Designing a minibinder against a Rhodothermus DUF4359 protein

The target was a DUF4359 domain-containing protein from Rhodothermus, possibly just one domain of it: MRIGLVLLLTVAGVLYLYNPKPRAFEEYVRNRAAEHLQQELGSSAVGRAFADAGADLAAVLARKAARRDNYYLWSIYTVDPDGDDGEKDYWRFLGIGGQFFLIERPVR

The starting design was an 82-residue minibinder with three helices: MEEEEEEEEEEKIREKLLEKLIDFPLEPLIRVKSKMYKLAKKTPKESGSASARIIQTILEKLLELFDELYEIKKKLEEEEEE

Predicted structure:
Amino acid sequence: MRIGLVLLLTVAGVLYLYNPKPRAFEEYVRNRAAEHLQQELGSSAVGRAFADAGADLAAVLARKAARRDNYYLWSIYTVDPDGDDGEKDYWRFLGIGGQFFLIERPVR
Amino acid sequence: MEEEEEEEEEEKIREKLLEKLIDFPLEPLIRVKSKMYKLAKKTPKESGSASARIIQTILEKLLELFDELYEIKKKLEEEEEE
């Protein structure tokens, strides 16, 4: 048995445990939205109120519009804000190791 | 069941925002609306960063909430002028 196989199984076990769940994705989206909106809307009481509302809406949107494809070691979160089957305009996030990365698929 | 829960969450967010802002003067509100509108126009051109399309959708919802808040404040103003 090759040492590479043992290493792969060990890595697979760790990745399986750290495969982020839908609540983690919602929190990721909320935090990213809050960070971005607060930077753009300013630090006034009104700006923060809209940024917080926007962050909360982002979490709801992530829960409502995102679909999780679970590959056991990682997950793909596909967001389709239009819900329209006329365009293949999906954004995908790779959820791996407790983190999320935007996987942009250019027009293909 | 899950869809009803999500609609309730959006409604709670709407109500919380309106309660916080209904008593604020229009000038700060309009200033933030301008920033939201500008950001919404800019975001699609700068797509390619994470969450750009999600941010655009959220901004559209926030602008709708602003319009609703504005209409409520207009109605309150009309009642006071009677």

The site was mostly helical. Target residues Leu41, Val46, Phe50, Leu57 and Leu61 formed a hydrophobic surface, with Trp91 and charged residues such as Arg63 and Asp82 also taking part. All structures and binding effects described here were predicted by computation, and none was measured. Each trial made replacements in the best binder so far, the incumbent.

Trial 1 put valine in place of Glu6, arginine in place of Ile13 and glutamine in place of Ala50. On the target, Glu6 had touched Lys64; Ile13, Ala53, Asp56 and Leu57; and Ala50, Leu102. With these applied, predicted binding was greatly reduced. No reliable pose emerged, though a charge at the closely packed position 13 was a plausible cause.

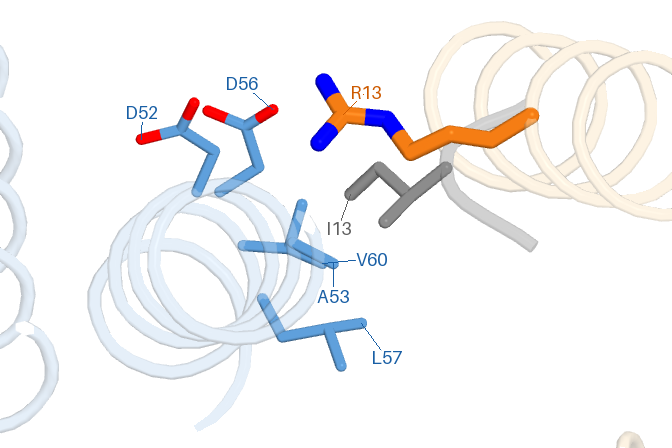
Arginine (orange) in place of Ile13 (gray), overlaid on the earlier pose, with target Ala53, Asp56 and Leu57 in blue. These views use one predicted model apiece and draw its polar contacts as dashes; a bond that most other predictions lack is treated as absent in the text.

Trial 2 put isoleucine in place of Leu17, serine in place of Lys20 and lysine in place of Leu29. The leucines had covered target Val46, Ala49, Phe50 and Ala53, while Lys20 made little contact. The changes sharply decreased predicted affinity. The binder could not be placed with confidence, perhaps because its hydrophobic face was disrupted.

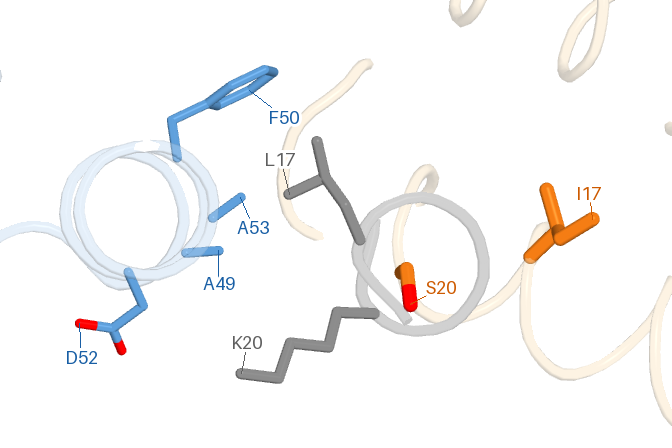
Isoleucine in place of Leu17 and serine in place of Lys20, overlaid on the earlier pose near target Ala49 and Phe50.

Trial 3 put tyrosine in place of Glu6, leucine in place of Ala50 and isoleucine in place of Thr57, which had only grazed target Leu61 and Pro81. Through these replacements computed affinity rose, and the variant became the incumbent. Tyr6 met target Arg63 and Lys64, Leu50 reached target Arg32 and Ala33, and Ile57 settled against target Leu61 and Pro81. Fuller nonpolar packing probably helped.

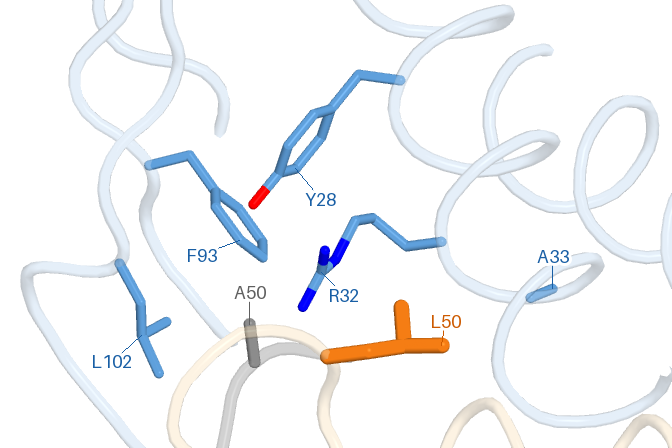
Leucine in place of Ala50, near target Arg32, Ala33 and Leu102.

Trial 4 put asparagine in place of Pro28, which skimmed target Val46, valine in place of Leu50, and isoleucine in place of Arg53, which paired with target Asp82. With these applied, modelled binding weakened. Val50 shifted to target Tyr28 and Phe93. Ile53 still touched target Trp91 but could not form the salt bridge, a likely cost.

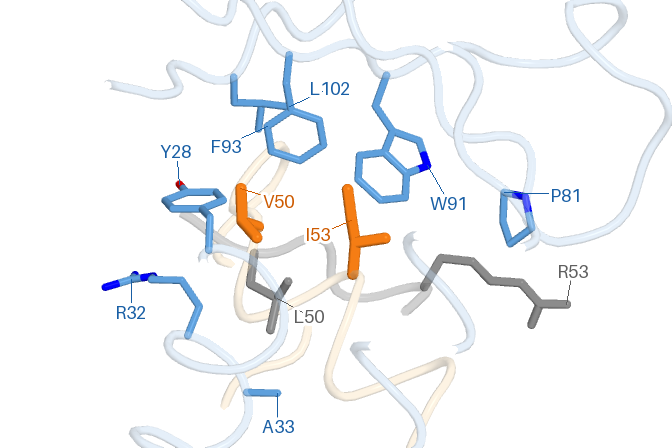
Valine in place of Leu50 and isoleucine in place of Arg53, near target Tyr28, Trp91 and Phe93.

Trial 5 put serine in place of Lys35 and tryptophan in place of both Met36 and Leu59. On the target, Lys35 had hydrogen-bonded to Ser43, Met36 had rested on Leu41 and Phe50, and Leu59 had brushed Leu37. The changes greatly decreased expected affinity. The hydrogen bond vanished, both tryptophans met target Leu41, and binder Val32 lost target Gly47 and Phe50, suggesting crowding.

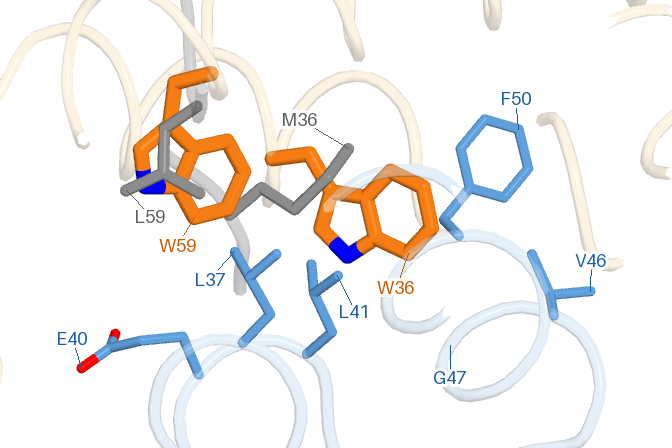
Tryptophan in place of Met36 and Leu59, near target Leu41 and Phe50.

Trial 6 put leucine in place of Ile55, which lay against target His36. Predicted affinity held about steady, and the incumbent stayed. Leu55 touched target Leu37 instead, apparently an even trade.

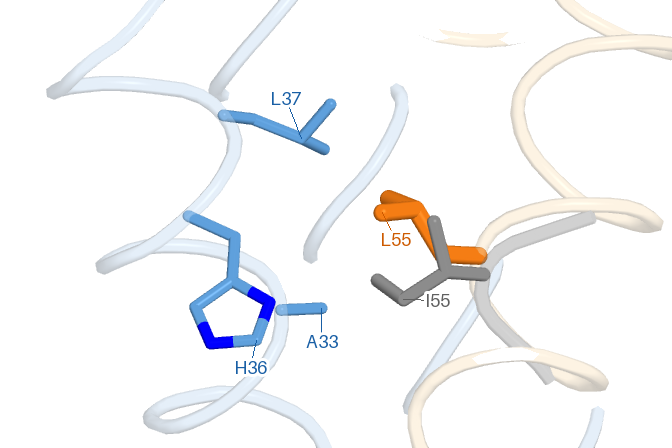
Leucine in place of Ile55, near target His36 and Leu37.

Trial 7 put threonine in place of Leu50, isoleucine in place of Arg53 and glutamine in place of Ile57, residues whose target partners included Ala33, Asp82 and Leu61, respectively. With these applied, computed binding was reduced. Thr50 moved to target Phe93 and Leu102, the salt bridge disappeared, and Gln57 kept only target Pro81. Lost packing and charge pairing may both have mattered.

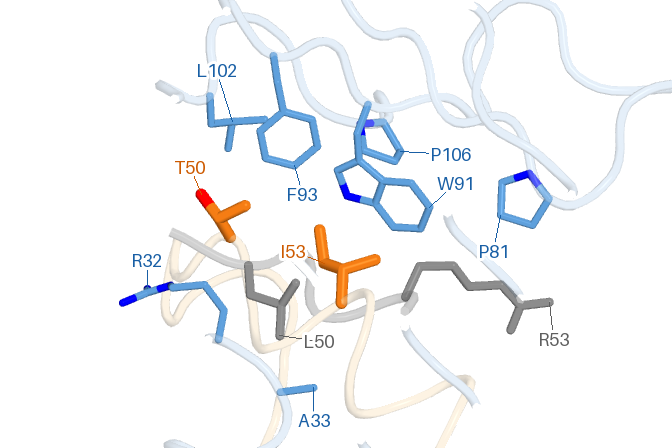
Threonine in place of Leu50 and isoleucine in place of Arg53, near target Trp91, Phe93 and Leu102.

Trial 8 put leucine in place of Met36, beside target Leu41 and Phe50. The change decreased predicted affinity. Leucine kept both partners, but binder Lys35 lost its hydrogen bond to target Ser43, while binder Lys42 gained a salt bridge to target Glu40. Flexible, unbranched methionine may simply have fitted better.

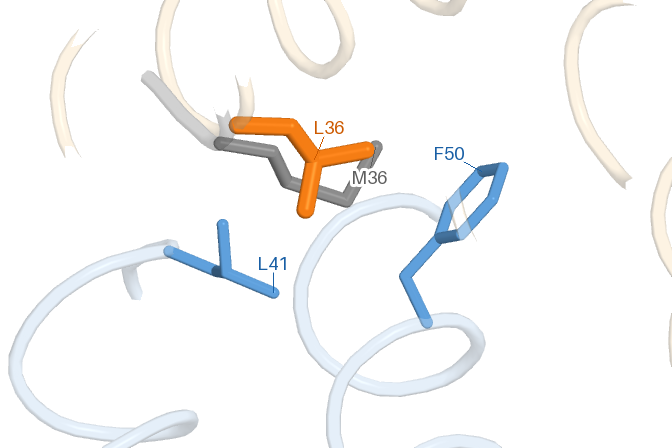
Leucine in place of Met36, near target Leu41 and Phe50.

Trial 9 put glutamate back in place of Tyr6, which touched target Arg63 and Lys64. Modelled affinity was little changed, and the incumbent kept its tyrosine. Glu6 retained only the lysine contact. This suggested that the gain in trial 3 came mainly from binder position 50, 57 or both.

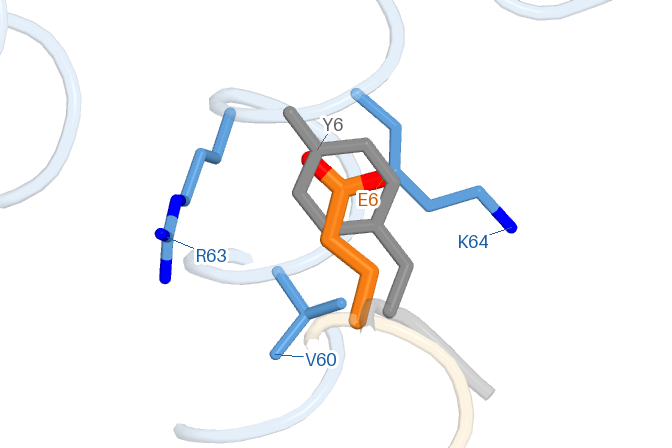
Glutamate in place of Tyr6, near target Arg63 and Lys64.

Trial 10 put leucine in place of Ile13 and aspartate in place of both Glu46 and Ile57. The isoleucines' target partners included Ala53 and Leu61, while Glu46 scarcely reached target Arg105. With these applied, predicted binding was much weaker. Leu13 lost target Ala53, and Asp57 hardly met target Leu61 and Pro81, a nonpolar patch probably ill suited to a carboxylate.

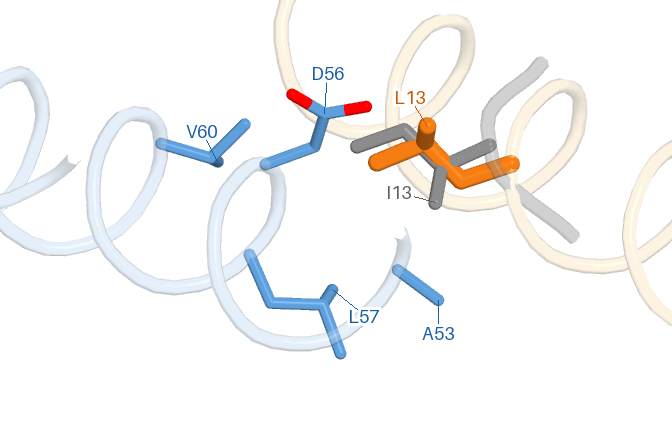
Leucine in place of Ile13, near target Ala53, Asp56 and Leu57.

Trial 11 put valine in place of Arg53, the partner of target Asp82 and Trp91. This single change decreased computed affinity. Valine preserved the tryptophan contact without the salt bridge, supporting the idea that charge pairing also mattered in trials 4 and 7.

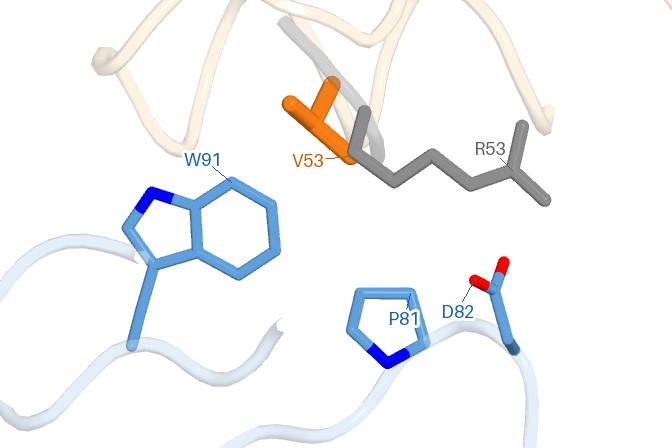
Valine in place of Arg53, near target Asp82 and Trp91.

Trial 12 put valine in place of Glu10, which lay on target Leu57. Through this replacement predicted affinity rose, giving a new incumbent. Val10 kept that partner, and binder Leu62 now reached it too. A nonpolar side chain presumably made a better neighbor for leucine than a charged one.

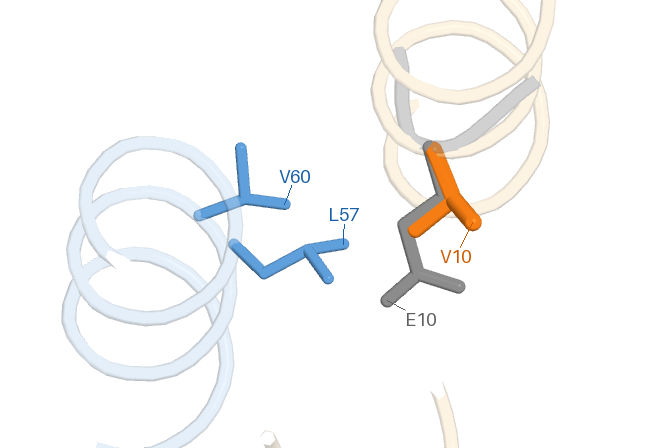
Valine in place of Glu10, near target Leu57 and Val60.

Trial 13 put glutamine in place of Met1, asparagine in place of Lys45 and tyrosine in place of Leu59. Only Met1 had made substantial contact, with target Val60, Arg63 and Lys64. With these applied, expected binding was reduced. Tyr59 hydrogen-bonded to target His36, but Gln1 disengaged and binder Ile57 and Ile58 each lost some packing, which probably outweighed the new bond.

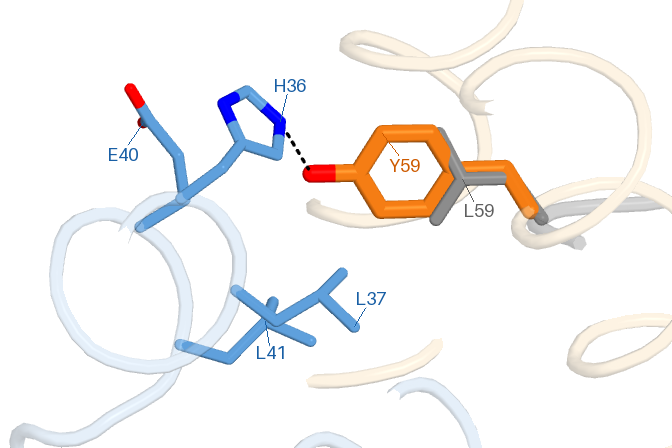
Tyrosine in place of Leu59, near target His36 and Leu37.

Trial 14 put glutamine in place of Met1, methionine in place of Leu17 and tryptophan in place of Ser49. Leu17 had covered target Ala49, Phe50 and Ala53, and Ser49 had grazed target Arg32. The changes steeply decreased modelled affinity. Trp49 found target Val29 and Phe93, but Gln1 again came loose, Met17 lost target Ala49, and binder Ile54 lost target Leu61. Any of these shifts could have contributed.

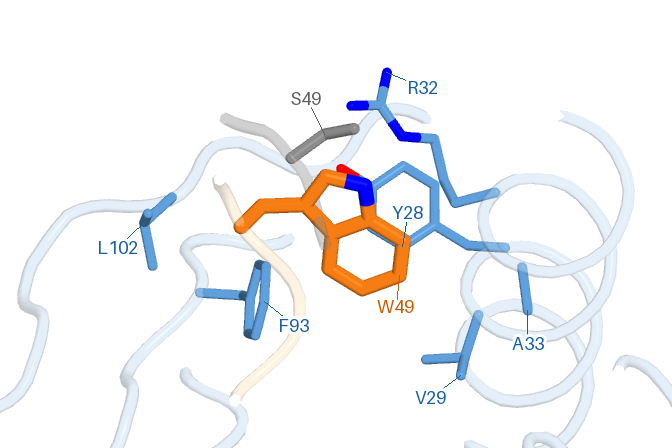
Tryptophan in place of Ser49, near target Val29, Arg32 and Phe93.

Trial 15 put lysine in place of Ile13, tyrosine in place of Lys20 and alanine in place of Ser47. Only Ile13 had been firmly engaged, with target Ala53, Asp56 and Leu57. Predicted affinity fell sharply. Lys13 formed a salt bridge with target Asp56 and Tyr20 met target Ala49, yet binder Val32 lost target Phe50. As in trial 1, burying a charge at position 13 may have been costly.

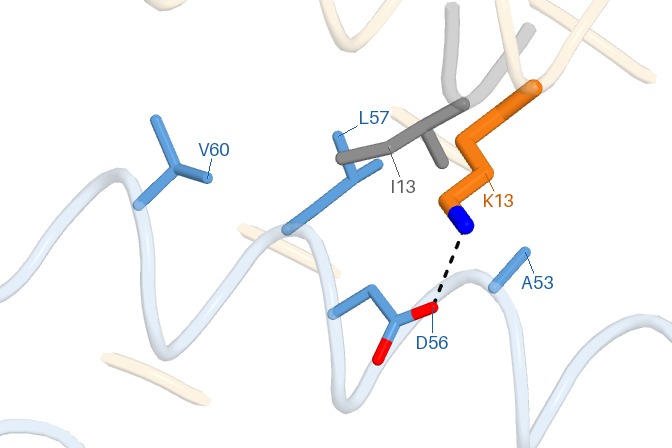
Lysine in place of Ile13, near target Ala53, Asp56 and Leu57.

Trial 16 put methionine in place of Ser51, leucine in place of Ile55 and tyrosine in place of Phe66. On the target, Ser51 had touched Trp91; Ile55, Ala33 and His36; and Phe66, Phe50. With these applied, computed binding was enhanced, and the variant became the incumbent. Met51 lay on target Arg32 and Ala33, Leu55 on target His36 and Leu37, and Tyr66 on target Phe50. Methionine's longer nonpolar reach was one possible reason, but only Leu55 had been tested alone, with little effect.

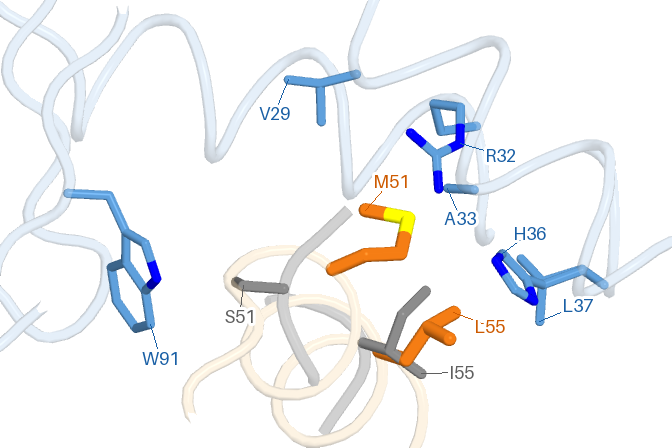
Leucine in place of Ile55 and methionine in place of Ser51, near target Arg32, Ala33, His36 and Leu37.

Trial 17 put serine in place of both Glu5 and Ile58, and methionine in place of Leu62. Glu5 had no lasting contact, while the other two covered target Gly54, Leu57 and their neighbors. The changes greatly decreased predicted affinity. Ser58 hydrogen-bonded to the backbone of target Ala58, Met62 lost target Ala53 and Leu57, and binder Met1 detached. The polar bond was probably poor compensation for so much packing.

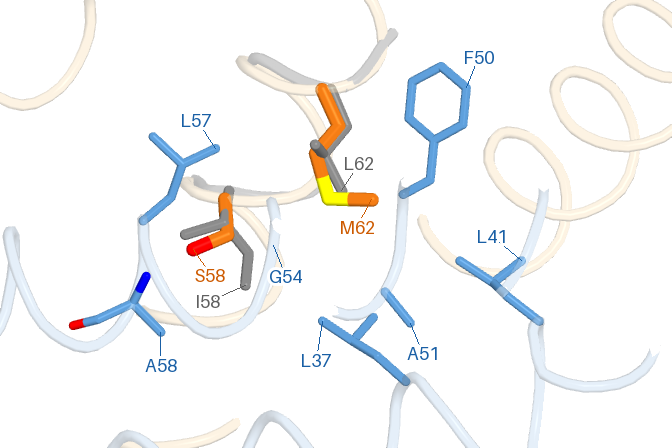
Methionine in place of Leu62 and serine in place of Ile58, near target Phe50, Gly54, Leu57 and Ala58.

The best design came from trial 16 and was predicted to bind far better than the start. It carried Tyr6, Val10, Leu50, Met51, Leu55, Ile57 and Tyr66: MEEEEYEEEVEKIREKLLEKLIDFPLEPLIRVKSKMYKLAKKTPKESGSLMARILQIILEKLLELYDELYEIKKKLEEEEEE

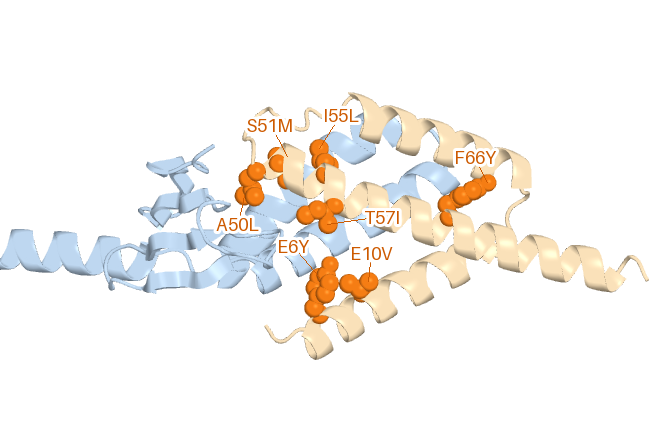
The final complex, with the target pale blue, the binder pale orange and side chains that differ from the start as orange spheres.

Against this target, the predictions favored a broad, closely fitted hydrophobic face. Binder Leu17, Leu21, Val32, Met36 and an aromatic ring at position 66 surrounded target Phe50, while binder Val10, Ile13, Ile58 and Leu62 covered target Leu57. Binder Ile57 suited target Leu61 and Pro81, and nonpolar side chains at binder positions 50, 51 and 55 extended the face. The best-supported charge was binder Arg53, opposite target Asp82. Binder position 6 accepted tyrosine or glutamate, and position 55 leucine or isoleucine.

The predictions argued against removing the binder's Arg53 or putting leucine in place of its Met36. Less directly, because the replacements came in groups, they disfavored charges at binder positions 13, 29 and 57, bulky rings at 36 and 59, and giving up hydrophobic packing for a new hydrogen bond or salt bridge.